The binder covers a surface of a SnoaL-like domain-containing protein from a Verrucomicrobiota bacterium, made up of one face of the N-terminal helix, the neighbouring strands and nearby loops. The binder is a nanobody of 125 residues, numbered sequentially along its chain rather than by an antibody scheme. All structures and changes in binding described here are computed predictions, not experimental observations.

Target sequence: MNEDAALSMLLRNLKHDQVYAKRISLDCVTFDTEEKTNAYFQFALRENHTAKCGGDPDTSPIVDRYRVYRASGKIEWLNAVEDNWQPYNRSRIK

Starting nanobody: QVQLVETGGGLVQAGGSLRLSCAASGRTSDIKTMAWFRQAPGTEREFVALIDGFGKTYYADSVKGRFVISRDNDKNMAYLQMNSLKSEDTAIYYCGAALRYVLGGLKGDDPRTYWGQGTQVTVSS

Structure prediction before any mutation:
């Protein structure tokens, strides 16, 4: 799958599972592609500090990082506390 | 590098319509998001409309229901159809293209966004 399809699939899962519903609106984020490999796309989800969304306009903190695997469509999430990639699981993402 | 050229501005009577076009060249395959901003004399540049990489559209409240953003990725074009124009719509309209996925509003000073030189829209009463 290509980059746009990979992000579309990630977004569909995040919306369906309401991962950020108590944290940040998905209308107030950006996704940056940090890495493209033969195996996966790596995305950084960042806060978008517009006037409507609030926050310090000079900052755009990372919320989470994801990998979407090109062949399988598997999603991994970076557990920043443990510094390792884990299978996407709504209950782990806090 | 991305270059953007706006066309379609001009003088129009209140209640009338204009269609703006934005032609992108350069690194067009990296464009993820396209937007329109405008600036009237003595004001800050303000967000008008955005279309994300999936075709979802977002509008400023002041233009909702009157303006329609669209894009043609094969031609590297974005469009702004402006209907029911009002004198307060008079401004220079700027096309923007961002190299990242933006799902809501875009900041005017985003460092990953390229801007055109603008096209004047003047609405007479």

Every replacement is made in the nanobody, and each step builds on and is compared with the current lead, initially the starting design.

The first step is Y58F+Y101R+L103Y. In CDR2, Y58 grazes target D27. In CDR3, Y101 lies against target E3, L7 and F31, hydrogen-bonds to D4 and pairs backbones with F31, while L103 rests on target L11 and L26. The combination is predicted to be severely damaging. No reliable binding geometry emerges, and the loss cannot be assigned to one replacement.

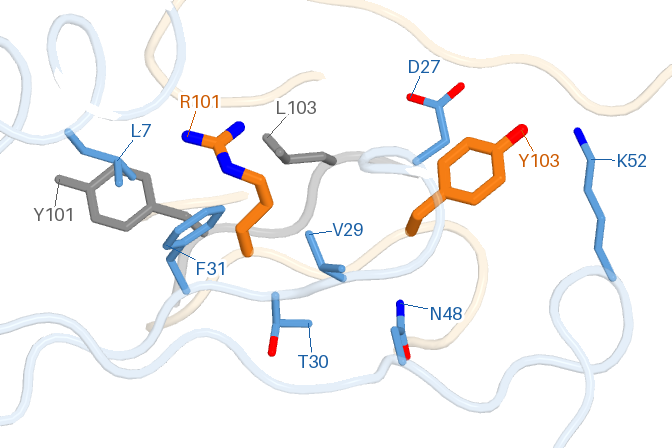
Y101R and L103Y, laid onto the earlier design's pose near target L7, V29 and F31, with old side chains in gray, new ones in orange and target residues in blue. Throughout, dashed lines are the polar contacts of just the one model drawn; the description keeps to bonds found in a majority of the models.

L106F enlarges a CDR3 residue that has no persistent contact with the target. The variant is a poorer predicted binder. Phenylalanine makes no lasting contact either, so the interface does not explain the result.

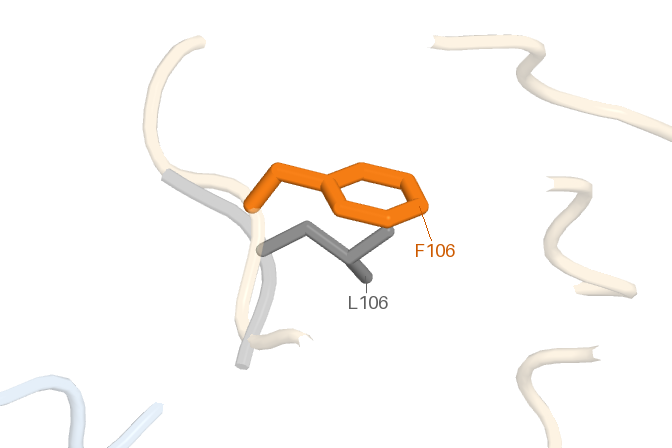
L106F, with no target residue near enough to be drawn.

K107Y replaces a CDR3 lysine that lies on target T50 and hydrogen-bonds to the backbone of P57. It is expected to reduce affinity sharply. The complex can no longer be placed with confidence, perhaps because a rigid ring cannot follow the flexible lysine to that backbone.

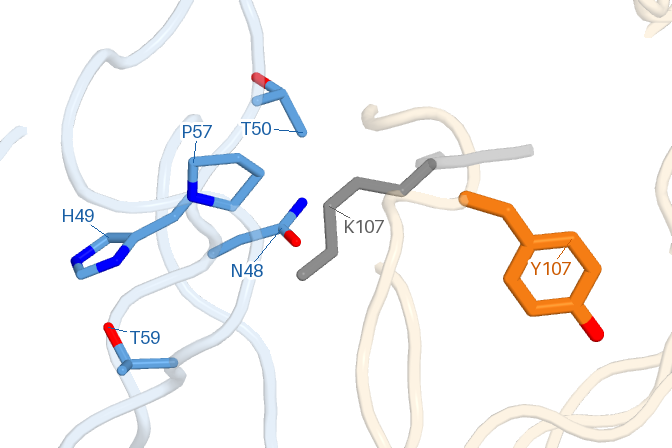
K107Y beside target N48, T50 and P57.

In K56Q+Y101V+G105K, the residues replaced are K56 of CDR2, which brushes target D27, Y101 with its helix and strand contacts, and G105 of CDR3, whose backbone hydrogen-bonds to target N48. This step is predicted to impair binding greatly. The binding mode becomes uncertain; valine lacks the reach and hydroxyl of tyrosine, but its share of the effect is unresolved.

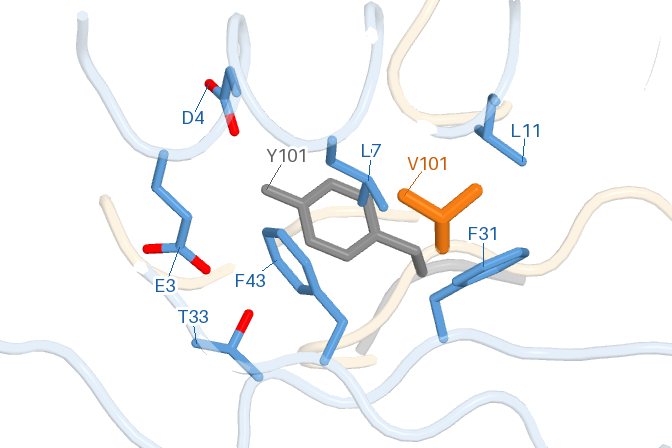
Y101V among target D4, L7 and F31.

Y58L+L103Y+K107S alters the light touch on target D27, the packing against L11 and L26, and the link to T50 and P57. The result is a far poorer predicted binder, with no dependable docked structure. Crowding at position 103 and lost reach at 107 are both plausible causes.

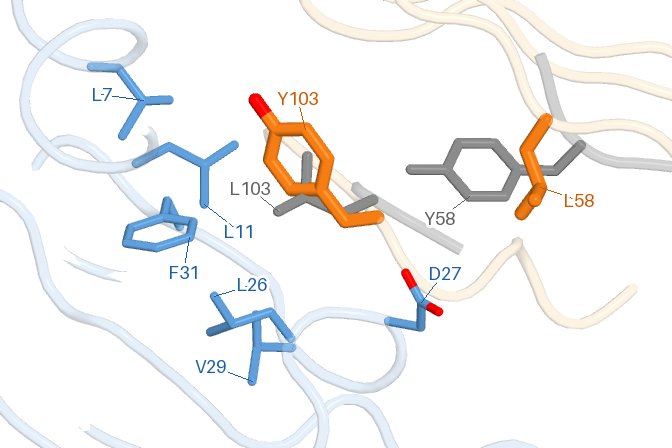
L103Y and Y58L near target L11, L26 and D27.

Y101F removes only the hydroxyl from the tyrosine that packs against target L7 and F31 and bonds to D4. This is predicted to be highly damaging, and leaves the binder without a convincing placement. Since the ring is retained, the hydrogen bond to D4 is probably a key anchor.

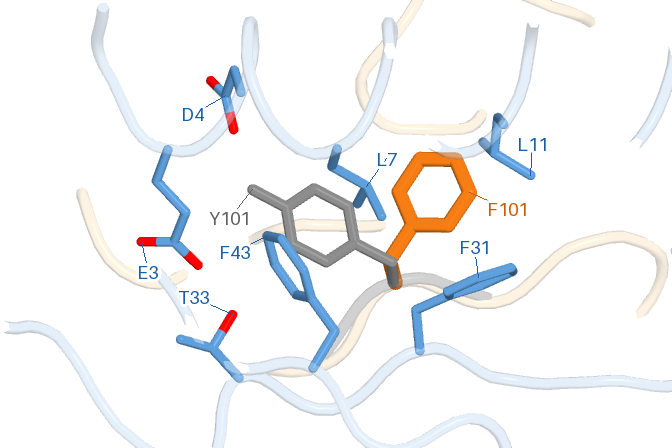
Y101F with target D4, L7 and F31.

K32N+Y101F+L103K combines that replacement with changes to L103, on target L11 and L26, and to K32 of CDR1, which forms a salt bridge with target E3 near the like charge of K36. Affinity is expected to fall steeply, and again no trustworthy complex is obtained. Y101F alone suffices for such a loss, so little is learned about the other two.

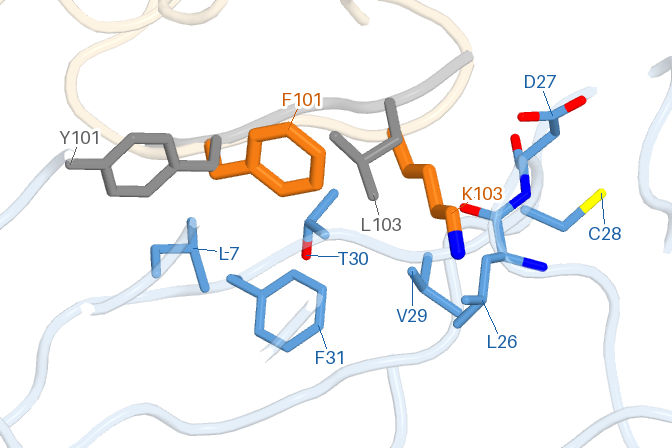
Y101F and L103K, superimposed on the earlier design's pose, near target L7, L26 and F31.

G105P replaces the glycine whose backbone bonds to target N48. It is predicted to be advantageous and becomes the current lead. Proline keeps that bond and adds packing on target T50; elsewhere, binder Y58 gains a hydrogen bond to target K52 and binder R112 settles against target D32. The ring may steady CDR3 in a suitable shape while filling space that glycine leaves empty.

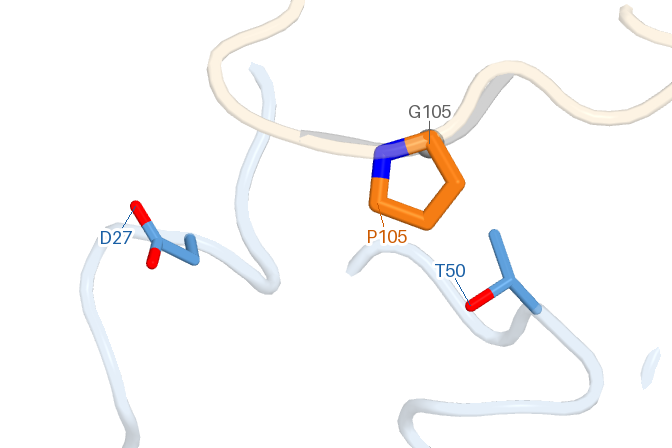
G105P near target D27 and T50.

G53S+K107R+T113V changes two residues with no regular target contact, G53 in CDR2 and T113 in CDR3, together with the lysine at target T50 and P57. The set is expected to enhance affinity, and all three are carried forward. S53 hydrogen-bonds to target D4, R107 retains the lysine's contacts and also packs against P57, and V113 makes no steady contact. Binder K56, Y58 and Y101 gain packing on target L11, D27 and E3, respectively, while R112 loses its packing on D32. S53 and R107 are plausible contributors, but neither is tested alone.

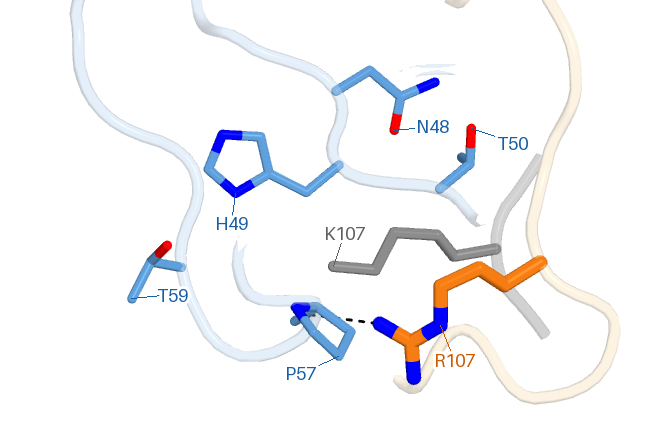
K107R beside target N48, T50 and P57.

Y58H replaces a tyrosine that now leans on target D27 and bonds to K52. The variant is markedly inferior by the score. Histidine holds neither contact, probably because it is too short. Binder F54 and K56 also leave target L11, and V102 leaves T30; a new salt bridge from binder D30 to target K36 and packing of L103 on target L26 evidently do not compensate.

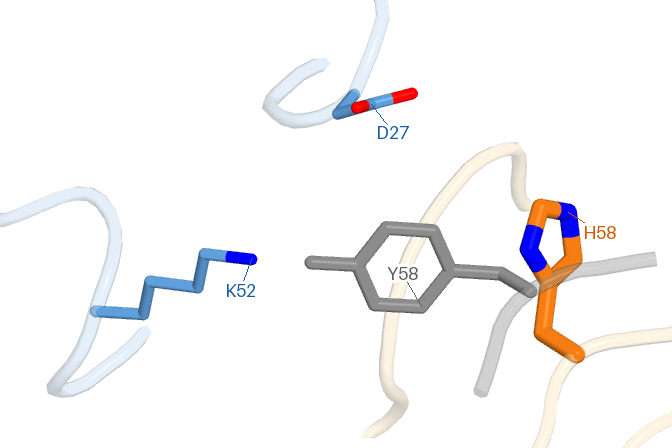
Y58H with target D27 and K52.

D52L exchanges a CDR2 aspartate that makes no sustained contact with the target. It is predicted to improve binding and joins the current lead. Leucine makes none either, and binder F54 loses its packing on target L11, so the contacts offer no explanation. An effect on local loop structure or charge is possible.

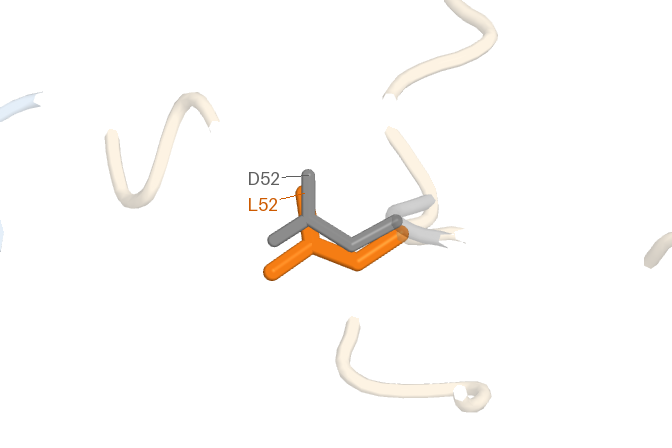
D52L, with no target residue within drawing range.

R107L replaces the arginine that packs against target T50 and P57 and bonds to the P57 backbone. The variant is a poorer predicted binder. Leucine preserves the packing but has no side-chain hydrogen-bond donor, and binder Y58 shifts its bond from target K52 to D27. Together with K107Y, this suggests that the site prefers a long, flexible donor.

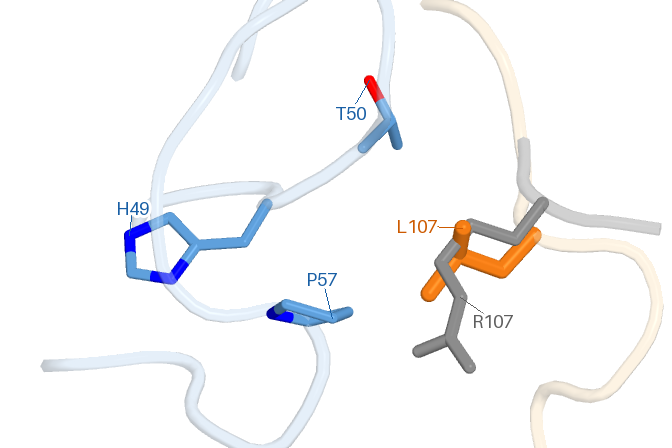
R107L against target H49, T50 and P57.

Y58L, this time alone, replaces the tyrosine spanning target D27 and K52. It is expected to reduce affinity. Leucine engages neither, while binder P105 loses its contacts with target N48 and K52, and R107 its packing on P57. As with histidine, the losses spread, suggesting that the tyrosine helps seat the rest of the interface.

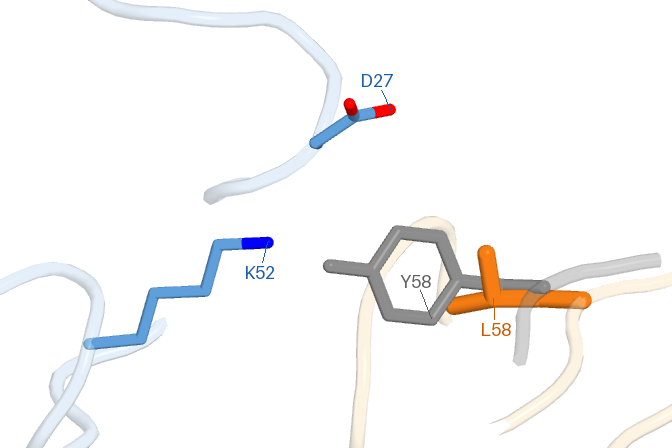
Y58L near target D27 and K52.

P105Q replaces the proline, which in the current lead bonds to target N48 through its backbone and rests against K52. The change is predicted to be tolerated, with no clear gain, and proline stays. Glutamine keeps the N48 bond but not the packing; binder L103 adds a backbone bond to N48, and Y58 switches its bond from target K52 to D27. These changes may offset one another, and proline's rigidity is apparently not essential.

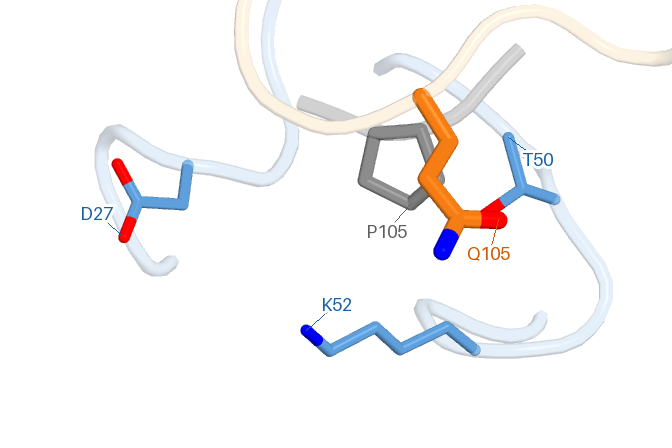
P105Q with target D27, T50 and K52.

D30S changes a CDR1 aspartate that only skims target K36. Predicted binding is essentially unchanged, and the replacement is not kept. Serine has no stable contact, while binder R100 gains a hydrogen bond to target T30. The aspartate seems to contribute little.

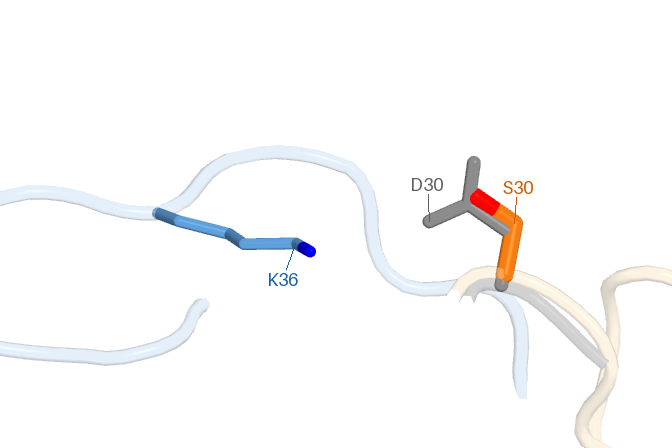
D30S near target K36.

K32R+Y58H+R100Y alters the salt bridge to target E3, the tyrosine at D27 and K52, and R100 of CDR3, which packs and pairs charges with target D32 near the like-charged R46. The combination is predicted to impair binding. R32 keeps its bridge, H58 scarcely reaches D27, and Y100 lies on target T30 and D32, with binder R112 now bridging to D32. Binder L103 loses its backbone pairing with target V29 and its packing on F31. Y58H is unfavorable alone and may account for the decline, leaving the other two unresolved.

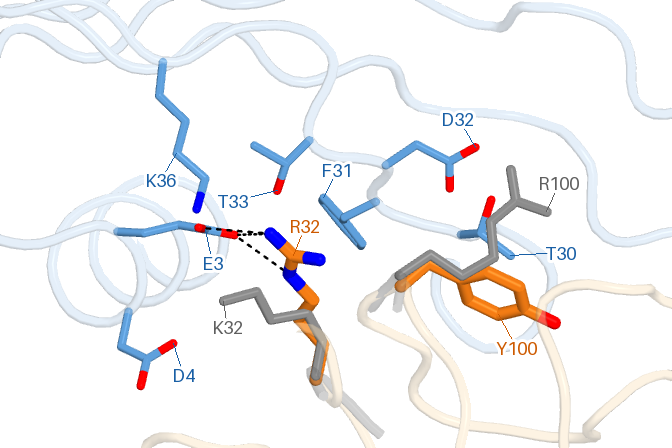
R100Y and K32R near target E3, T30, D32 and K36.

G104V adds a branched side chain to a CDR3 glycine in marginal contact with target D27 and N48. It is predicted to be strongly damaging. Valine only grazes D27, binder Y58 loses both its contacts, and L103 loses its backbone pairing with target V29. The loop probably needs the small size or backbone freedom of glycine here.

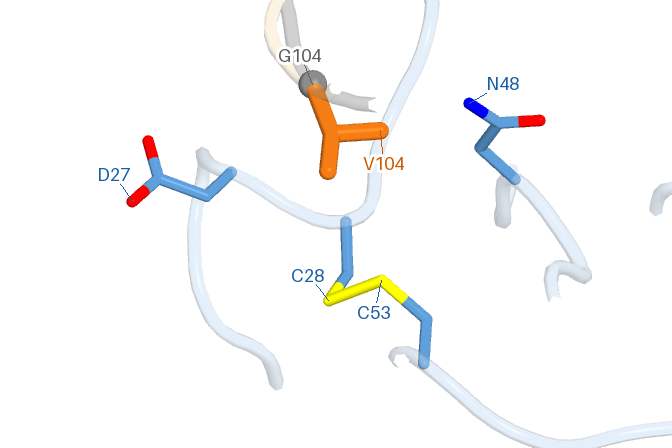
G104V among target D27, C28, N48 and C53.

The best design overall carries D52L+G53S+G105P+K107R+T113V. It is a far better predicted binder than the starting nanobody, and its interface is modelled with confidence.

Final nanobody: QVQLVETGGGLVQAGGSLRLSCAASGRTSDIKTMAWFRQAPGTEREFVALILSFGKTYYADSVKGRFVISRDNDKNMAYLQMNSLKSEDTAIYYCGAALRYVLGPLRGDDPRVYWGQGTQVTVSS

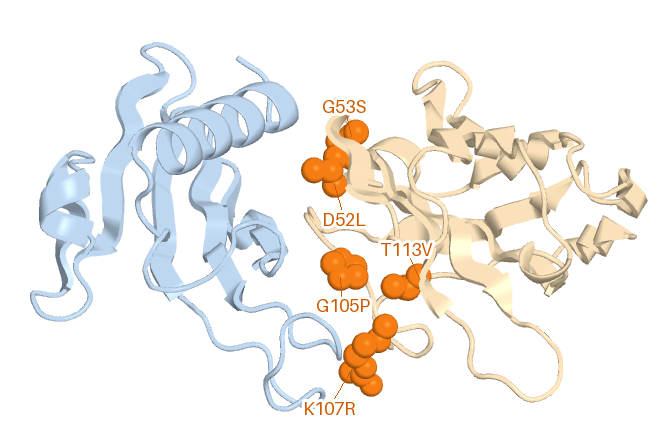
The final complex, with the target in pale blue, the binder in pale orange and side chains that differ from the start as orange spheres.

The predictions favor a binder whose CDR3 pairs backbones with target V29 and F31, with tyrosine at 101 bonding to target D4, leucine at 103 against L11, V29 and F31, and glycine at 104. Position 105 accepts proline or glutamine, both keeping the backbone bond to target N48. Position 107 favors a long, basic donor such as arginine for the target P57 backbone, and position 58 a tyrosine reaching target D27 and K52.

With less direct evidence, the modelled interface also draws on binder S53 and F54 at the target helix, and on positive charges at 32 and 100 facing target E3 and D32. Away from direct contact, leucine is preferred to aspartate at 52 and to phenylalanine at 106. The predictions argue most strongly against removing the hydroxyl at 101, shortening the side chain at 58, adding bulk at 104 or placing an aromatic ring at 107.